# Reading a minibinder interface on a response regulator

Our target was a response regulator from the Rhizobium/Agrobacterium group, possibly a single domain of it: MRLLIVEDEVDVALTIEDVALGLGFEVVGIATNMQEALEIAPETEIALVDLRLADGITGPAIARALVAGWNIGVVFVTGSPELNEEVDGLLTIEKPATPDVVKAALQAAAKWRRSHAHA

Our starting binder had 87 residues: SEEEEVKRVFREVEKAAKKIERAKSIEELKRMYERFLDALEELERVVKEPELAKKLSKFIDRRRKQFPKVVPRRRMELLEELKRENQ

The predicted pose of the binder on its target:
Amino acid sequence: MRLLIVEDEVDVALTIEDVALGLGFEVVGIATNMQEALEIAPETEIALVDLRLADGITGPAIARALVAGWNIGVVFVTGSPELNEEVDGLLTIEKPATPDVVKAALQAAAKWRRSHAHA
Amino acid sequence: SEEEEVKRVFREVEKAAKKIERAKSIEELKRMYERFLDALEELERVVKEPELAKKLSKFIDRRRKQFPKVVPRRRMELLEELKRENQ
């Protein structure tokens, strides 16, 4: 399953990538903002999106665009969990995430994608 | 700081990678691939923290394996486009 990581902190992005690759996901890119995420979206099936990026709390807007444009299954990563409860029931994991938590989140995003991409 | 320098160079790698995939001319493709390779080498030089260096080494190795397949494919696509324009 093809994964996009939307995260502007290099250490965090690489940690997520390492976990995802160890679980058998393919990482198609790491984006740091909306423009970069949309450029990779056509190749993307699921995404792990940080709620807070360098330009503010733009993760929810990115997620909405990815879902609307390409039916991408999205899970959020956050240090501030209170902001995600209003985004279409999307799963949020807290930083720093253990491999097991990342795995469960990615599997939930993959399930959503399969249900919507094949329907 | 090291963190800011790593972020800057990391973004240059990713930016160049995207421009390779979407290159609109052979000249742009070659220029972006050269910048991509240079940025990977610089990324190795600027990181000093050992655990981040390990993670970056894995990332760099993956990029070095991935892009030898991407570049020739994009070049062939551009050459076919040029042939159609000259008919």
């Amino acid at each position: 399953m093809r994964l996009l990581i939307v995260e502007d902190e290099v250490d965090v992005a690489l940690t997520i990538e390492d976990v995802a690759l160890g679980l058998g996901f393919e990482v198609v890119g790491i984006a740091t903002n909306m423009q970069e995420a949309l450029e990779i979206a056509p190749e993307t099936e699921i995404a792990l999106v940080d709620l807070r990026l360098a330009d503010g709390i733009t993760g929810p807007a990115i997620a909405r665009a990815l879902v609307a444009g390409w039916n991408i299954g999205v899970v959020f990563v956050t240090g501030s969990p209170e902001l995600n409860e209003e985004v279409d029931g999307l799963l949020t994991i807290e930083k720093p995430a253990t491999p097991d938590v990342v795995k469960a989140a990615l599997q939930a995003a993959a399930k959503w994608r399969r249900s919507h991409a094949h329907a | 700081s090291e963190e800011e320098e790593v972020k800057r160079v990391f973004r240059e790698v990713e930016k160049a990678a995207k421009k390779i995939e979407r290159a609109k001319s052979i000249e742009e493709l070659k220029r972006m691939y050269e910048r991509f390779l240079d940025a990977l080498e610089e990324l190795e030089r600027v990181v000093k923290e050992p655990e981040l260096a390990k993670k970056l080494s894995k990332f760099i190795d993956r990029r070095r394996k991935q892009f030898p397949k991407v570049v020739p494919r994009r070049r062939m696509e551009l050459l076919e486009e040029l042939k159609r324009e000259n008919q």

The site combined a hydrophobic patch, made of target V10, L14, L21 and I30, with acidic neighbors such as D11, E17 and D18. The binder met it with two helices. Helix 1 supplied V6 and F10, while helix 3 supplied L52, K55, L56, K58, F59 and R62.

All structures and effects here were computed, and none was confirmed by experiment. In each round, a variant with one or two swaps in the binder was compared with the baseline, the best design up to that point.

## Helix 3 and the hydrophobic patch

We began with L52N, which was predicted to destabilize the complex severely. Binder L52 had rested against target D11, and with asparagine there, the binder could not be placed reliably. Asparagine is polar and a poorer helix former than leucine, so the loss may have involved both packing and helix stability.

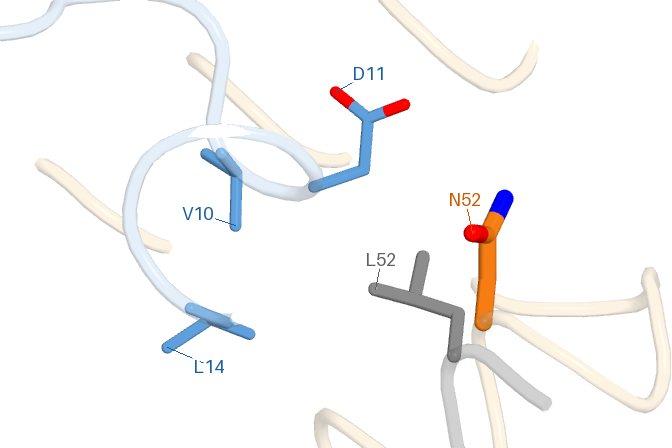
Binder swap L52N, with the old side chain in gray, the new in orange, and target V10, D11 and L14 in blue. Each close-up shows one of several predicted models, with close polar atoms joined by dashes; the discussion ignores those that don't recur across predictions.

In round 2, F59Y+R62L was inferior by the score. Binder F59 had leaned on target L14, while R62 had formed a salt bridge with target E17 and lain against L21. Leucine could not keep that bridge, but the variant gave no dependable structure, and this round alone could not separate the swaps.

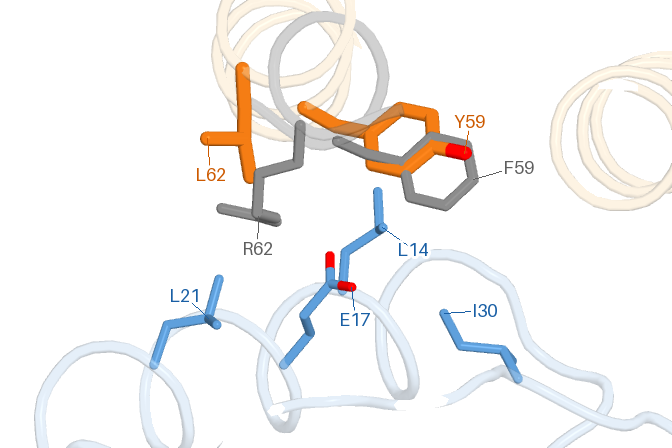
Binder swaps F59Y+R62L beside target L14, E17, L21 and I30.

Round 3 tried R62K alone, and the modelled interface deteriorated sharply. Lysine kept the charge that had paired with target E17, yet no clear binding arrangement emerged. Positive charge at this position was evidently not enough, though the contacts did not explain why so conservative a swap cost so much.

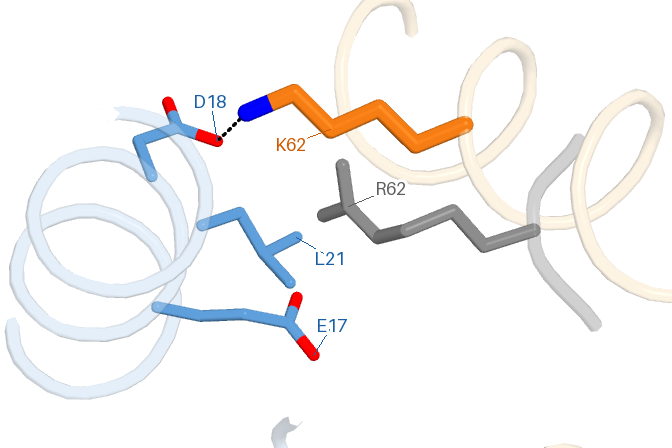
R62K on the binder, facing target E17, D18 and L21.

With F59Y alone in round 4, the score was essentially unchanged. Tyrosine lay against target L14 just as phenylalanine had. This pointed to R62L as the likelier liability in round 2, and the starting design remained the baseline.

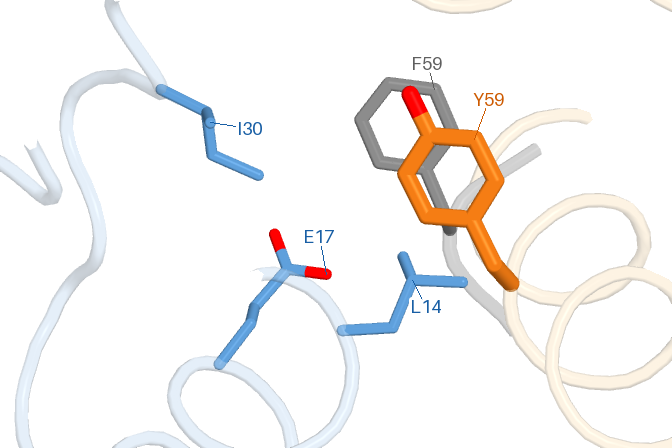
Binder swap F59Y among target L14, E17 and I30.

Round 5 brought V6Q+K55I, and the predicted effect was strongly negative. Binder V6 had touched target V10. Binder K55 had bridged to target D11, packed against L14 and hydrogen-bonded to T15. An isoleucine side chain could make neither polar contact, but the variant's placement was uncertain, and either swap might have been responsible.

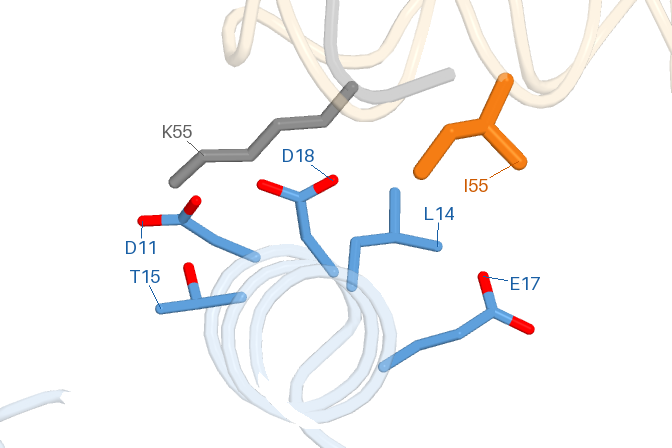
K55I near target D11, L14 and T15, with the variant laid onto the earlier design's pose.

## Both helices and the strand at target I30

In round 6, E21R+R62I was predicted to stabilize the complex. On helix 1, binder E21 had sat near the like charge of target E43; arginine removed that repulsion while only grazing target V28 and E43. On helix 3, I62 gave up the bridge to target E17 and just brushed L21.

Other contacts shifted too. Binder R63 took over target E17, binder K18 paired with target E39, and binder E14 hydrogen-bonded to the backbone of target I30, while binder V6 left target V10. Better charge matching was a plausible reason for the gain, although neither swap was isolated. Both went into the new baseline.

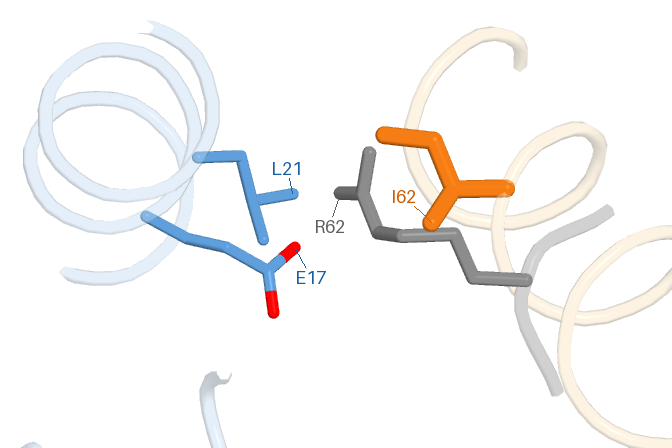
Binder swap R62I next to target E17 and L21.

R11T+E14K, in round 7, was far inferior by the score. On helix 1, R11 had formed a salt bridge with target E36, and E14 had both packed against target I30 and bonded to its backbone. No trustworthy pose remained. Threonine lacks the charge for the bridge and lysine cannot accept a hydrogen bond, so both could have contributed.

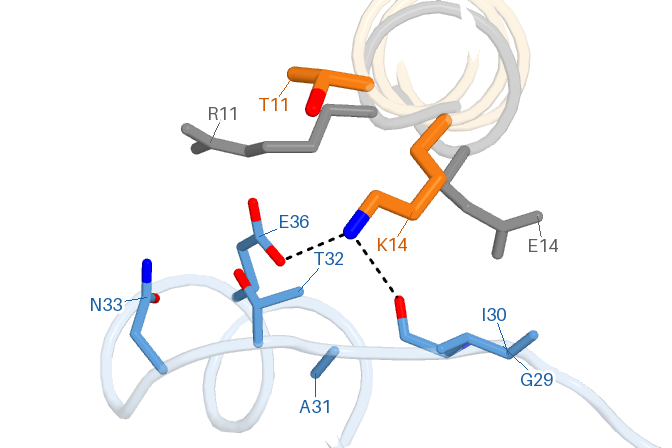
R11T+E14K on the binder, with target I30, T32, N33 and E36.

Round 8 combined E14M+L52H, and the modelled interface deteriorated badly. Methionine removed the carboxylate that had reached the backbone of target I30, and histidine put a polar ring where leucine had met target D11. Without a reliable model of the complex, the damage could not be assigned to either helix.

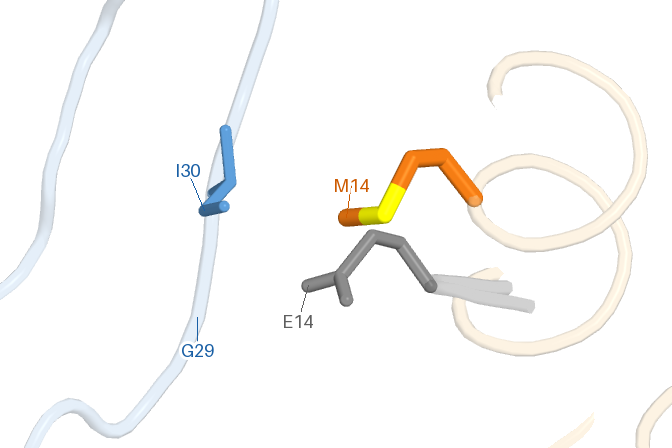
Binder swap E14M beside target G29 and I30.

For R11K+K55H in round 9, the predicted effect was heavily negative. In the baseline, binder R11 reached target E36, while binder K55 lay on target L14 and hydrogen-bonded to T15. Both replacements were shorter, so lost reach was one possible cause, but the new contacts were too uncertain to read.

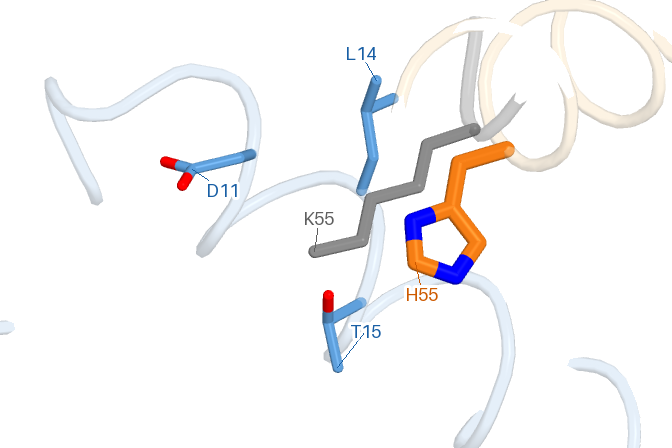
K55H on the binder, opposite target D11, L14 and T15.

Round 10 tested F59R, which was predicted to destabilize the complex greatly. The aromatic ring on target L14 gave way to a flexible, charged side chain, and the binder found no well-defined position. Even on this acidic target, position 59 seemed to need a ring over the hydrophobic patch.

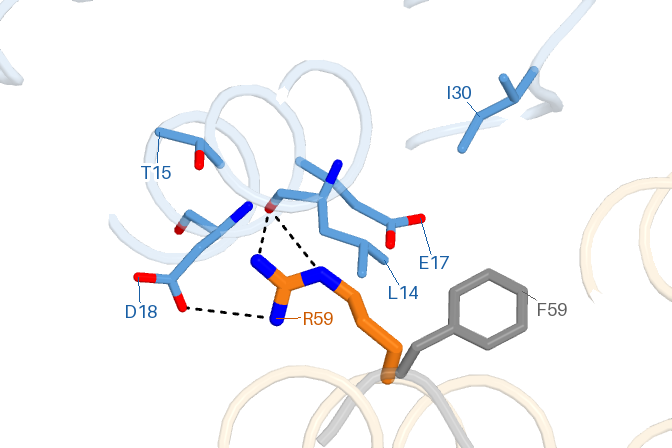
Binder swap F59R amid target L14, E17, D18 and I30.

In round 11, F59Y returned, and the modelled interface improved markedly. Tyrosine still packed against target L14, and the new contacts appeared over on helix 1. Binder R21 bridged to target E26 and packed against I40, while binder R22 settled on target P42.

The same swap had been neutral in round 4, so its value depended on E21R+R62I being present. The local contact did not explain this; perhaps tyrosine favored a slightly different seating of the whole binder. F59Y joined the baseline.

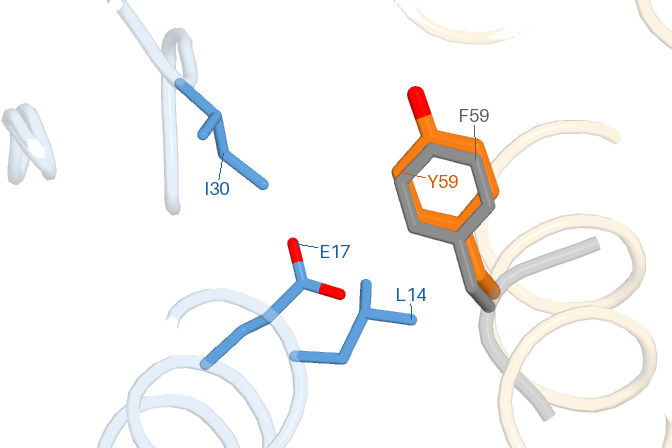
F59Y on the binder, shown with target L14, E17 and I30.

E14Q came in round 12 and was greatly inferior by the score. Binder E14 had lain against target I30 and hydrogen-bonded to its backbone, whereas the glutamine variant had no dependable pose. The two side chains are nearly the same size, which suggested that the carboxylate itself mattered, perhaps as the stronger acceptor for a backbone NH. That reading also fitted the lysine and methionine variants.

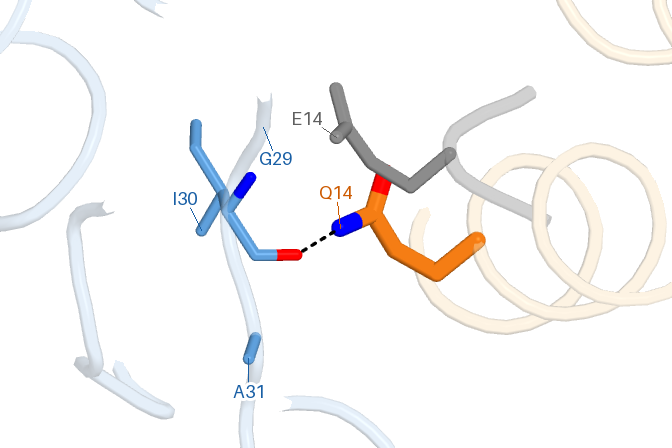
Binder swap E14Q alongside target G29, I30 and A31.

## The acidic rim and its hydrophobic neighbors

Round 13 made the swap R63S, with a large negative predicted effect. Binder R63, on helix 3, had held the salt bridge to target E17 since round 6. Serine was too short to stand in and carried no charge, which probably explained why the binder could no longer be placed with confidence.

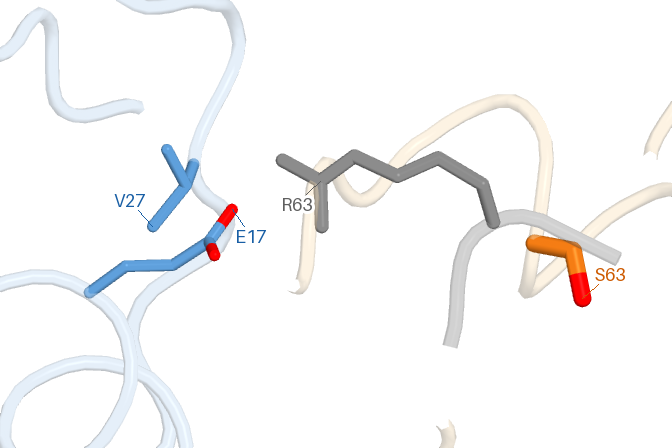
R63S on the binder, near target E17 and V27.

With K55H+I62Y in round 14, the modelled interface deteriorated. Binder K55 had by then only skimmed target D11, L14 and T15, and histidine packed against L14. Binder Y62 kept isoleucine's contact with target L21 and added a hydrogen bond to the backbone of V27. Elsewhere, binder K18 gained a bridge to target E36, and binder R11 lost its packing on target T32. These mostly favorable-looking changes did not account for the decline.

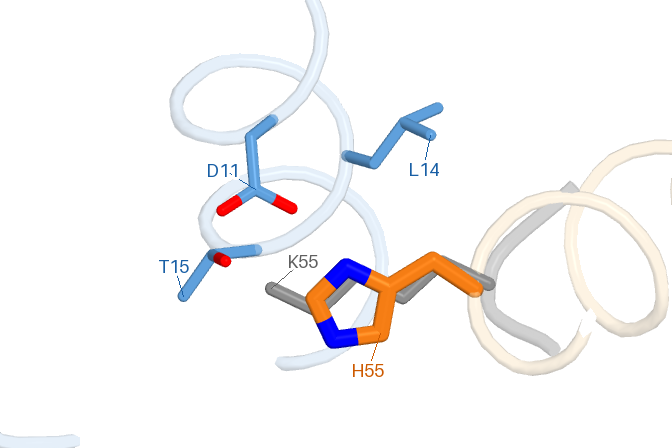
Binder swap K55H with target D11, L14 and T15.

In round 15, K18R+K54E was superior by the score. On helix 1, arginine kept lysine's salt bridge to target E39 and its packing on E39 and I40, and extended that packing to E36. Binder K19 also gained a bridge to target E39. Position 54, on helix 3, made no lasting contact before or after. Arginine's broader reach was the visible explanation, although an indirect contribution from K54E remained possible. Both were carried forward.

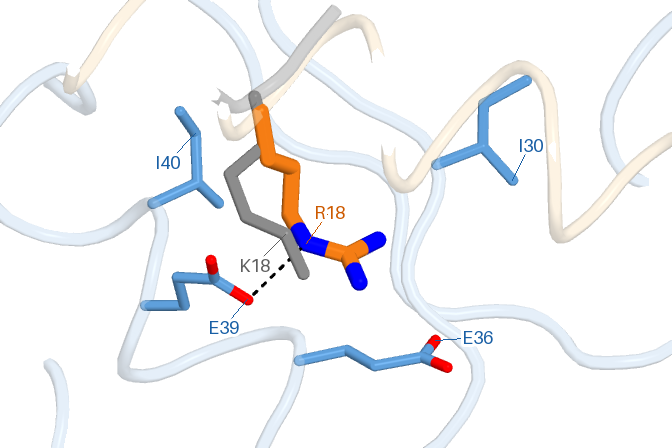
K18R on the binder, facing target I30, E36, E39 and I40.

R18D+L52I, in round 16, was predicted to destabilize the complex strongly. Binder R18 had lain across target E36, E39 and I40, whereas binder L52 by then only grazed target V10. The variant had no reliable placement. Repulsion between aspartate and the two target glutamates seemed the likelier cause, but L52I was not tested alone.

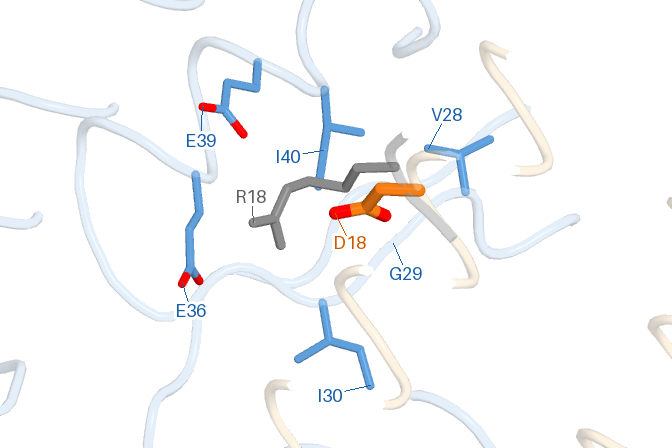
Binder swap R18D near target I30, E36, E39 and I40.

Round 17 paired F10V+R18K, and the result was far inferior by the score. Binder F10 had spanned target V10, L14 and I30, and binder R18 had bridged to target E39; the variant's contacts could not be resolved. Lysine had served at position 18 in earlier baselines, so suspicion fell mainly on losing the large ring, though that swap was not isolated.

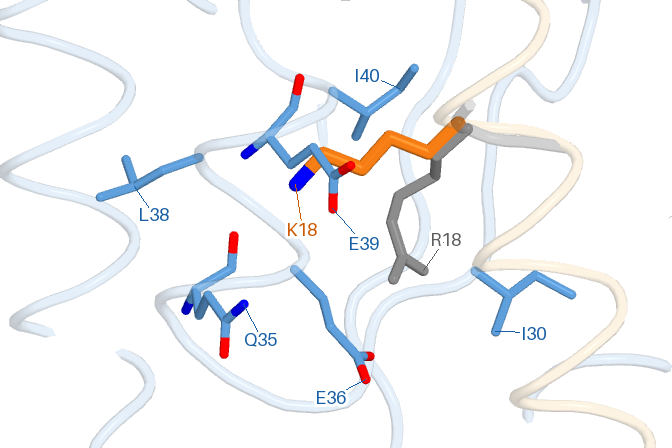
R18K beside target E36, E39 and I40, with the variant laid onto the earlier design's pose.

## The whole interface

The best design came from round 15. It carried K18R+E21R+K54E+F59Y+R62I, was far superior to the start by the score, and had a confidently predicted interface.

Its sequence was: SEEEEVKRVFREVEKAARKIRRAKSIEELKRMYERFLDALEELERVVKEPELAEKLSKYIDIRRKQFPKVVPRRRMELLEELKRENQ

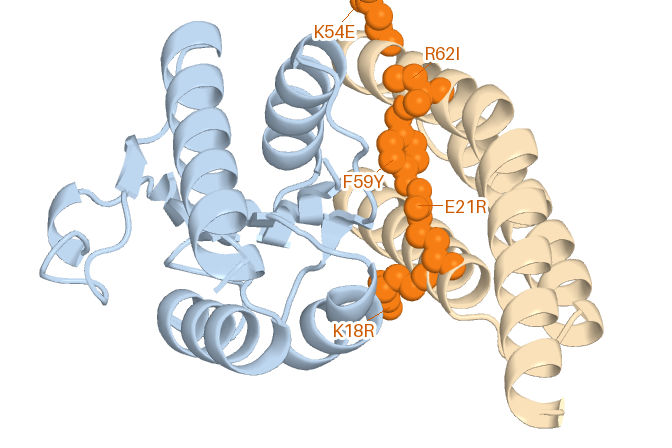
The final complex, with the target in pale blue, the binder in pale orange, and side chains that differ from the start as orange spheres.

So what did this target want from a binder? At the center, the predictions favored large hydrophobic side chains: binder F10 across target V10, L14 and I30, with binder L56 and Y59 on target L14 and binder I62 on target L21. Tyrosine outdid phenylalanine at position 59 only once R21 and I62 were present.

Around that center, they favored long, positive side chains. On helix 1, binder R11 paired with target E36, R18 and K19 with target E39, R21 with target E26, and R22 with target E43. On helix 3, binder K58 met target D18, R63 met target E17, and R73 met target E26. Several of these pairs were seen in the model but never tested singly. The notable exception was binder E14, where an acid was preferred against the backbone of target I30.

The predictions argued against replacing that glutamate, cutting R63 back to serine, putting arginine at position 59 or placing asparagine at 52. Less directly, they disfavored shrinking F10 and having acids at binder positions 18 and 21, where the target's own acids lay close by.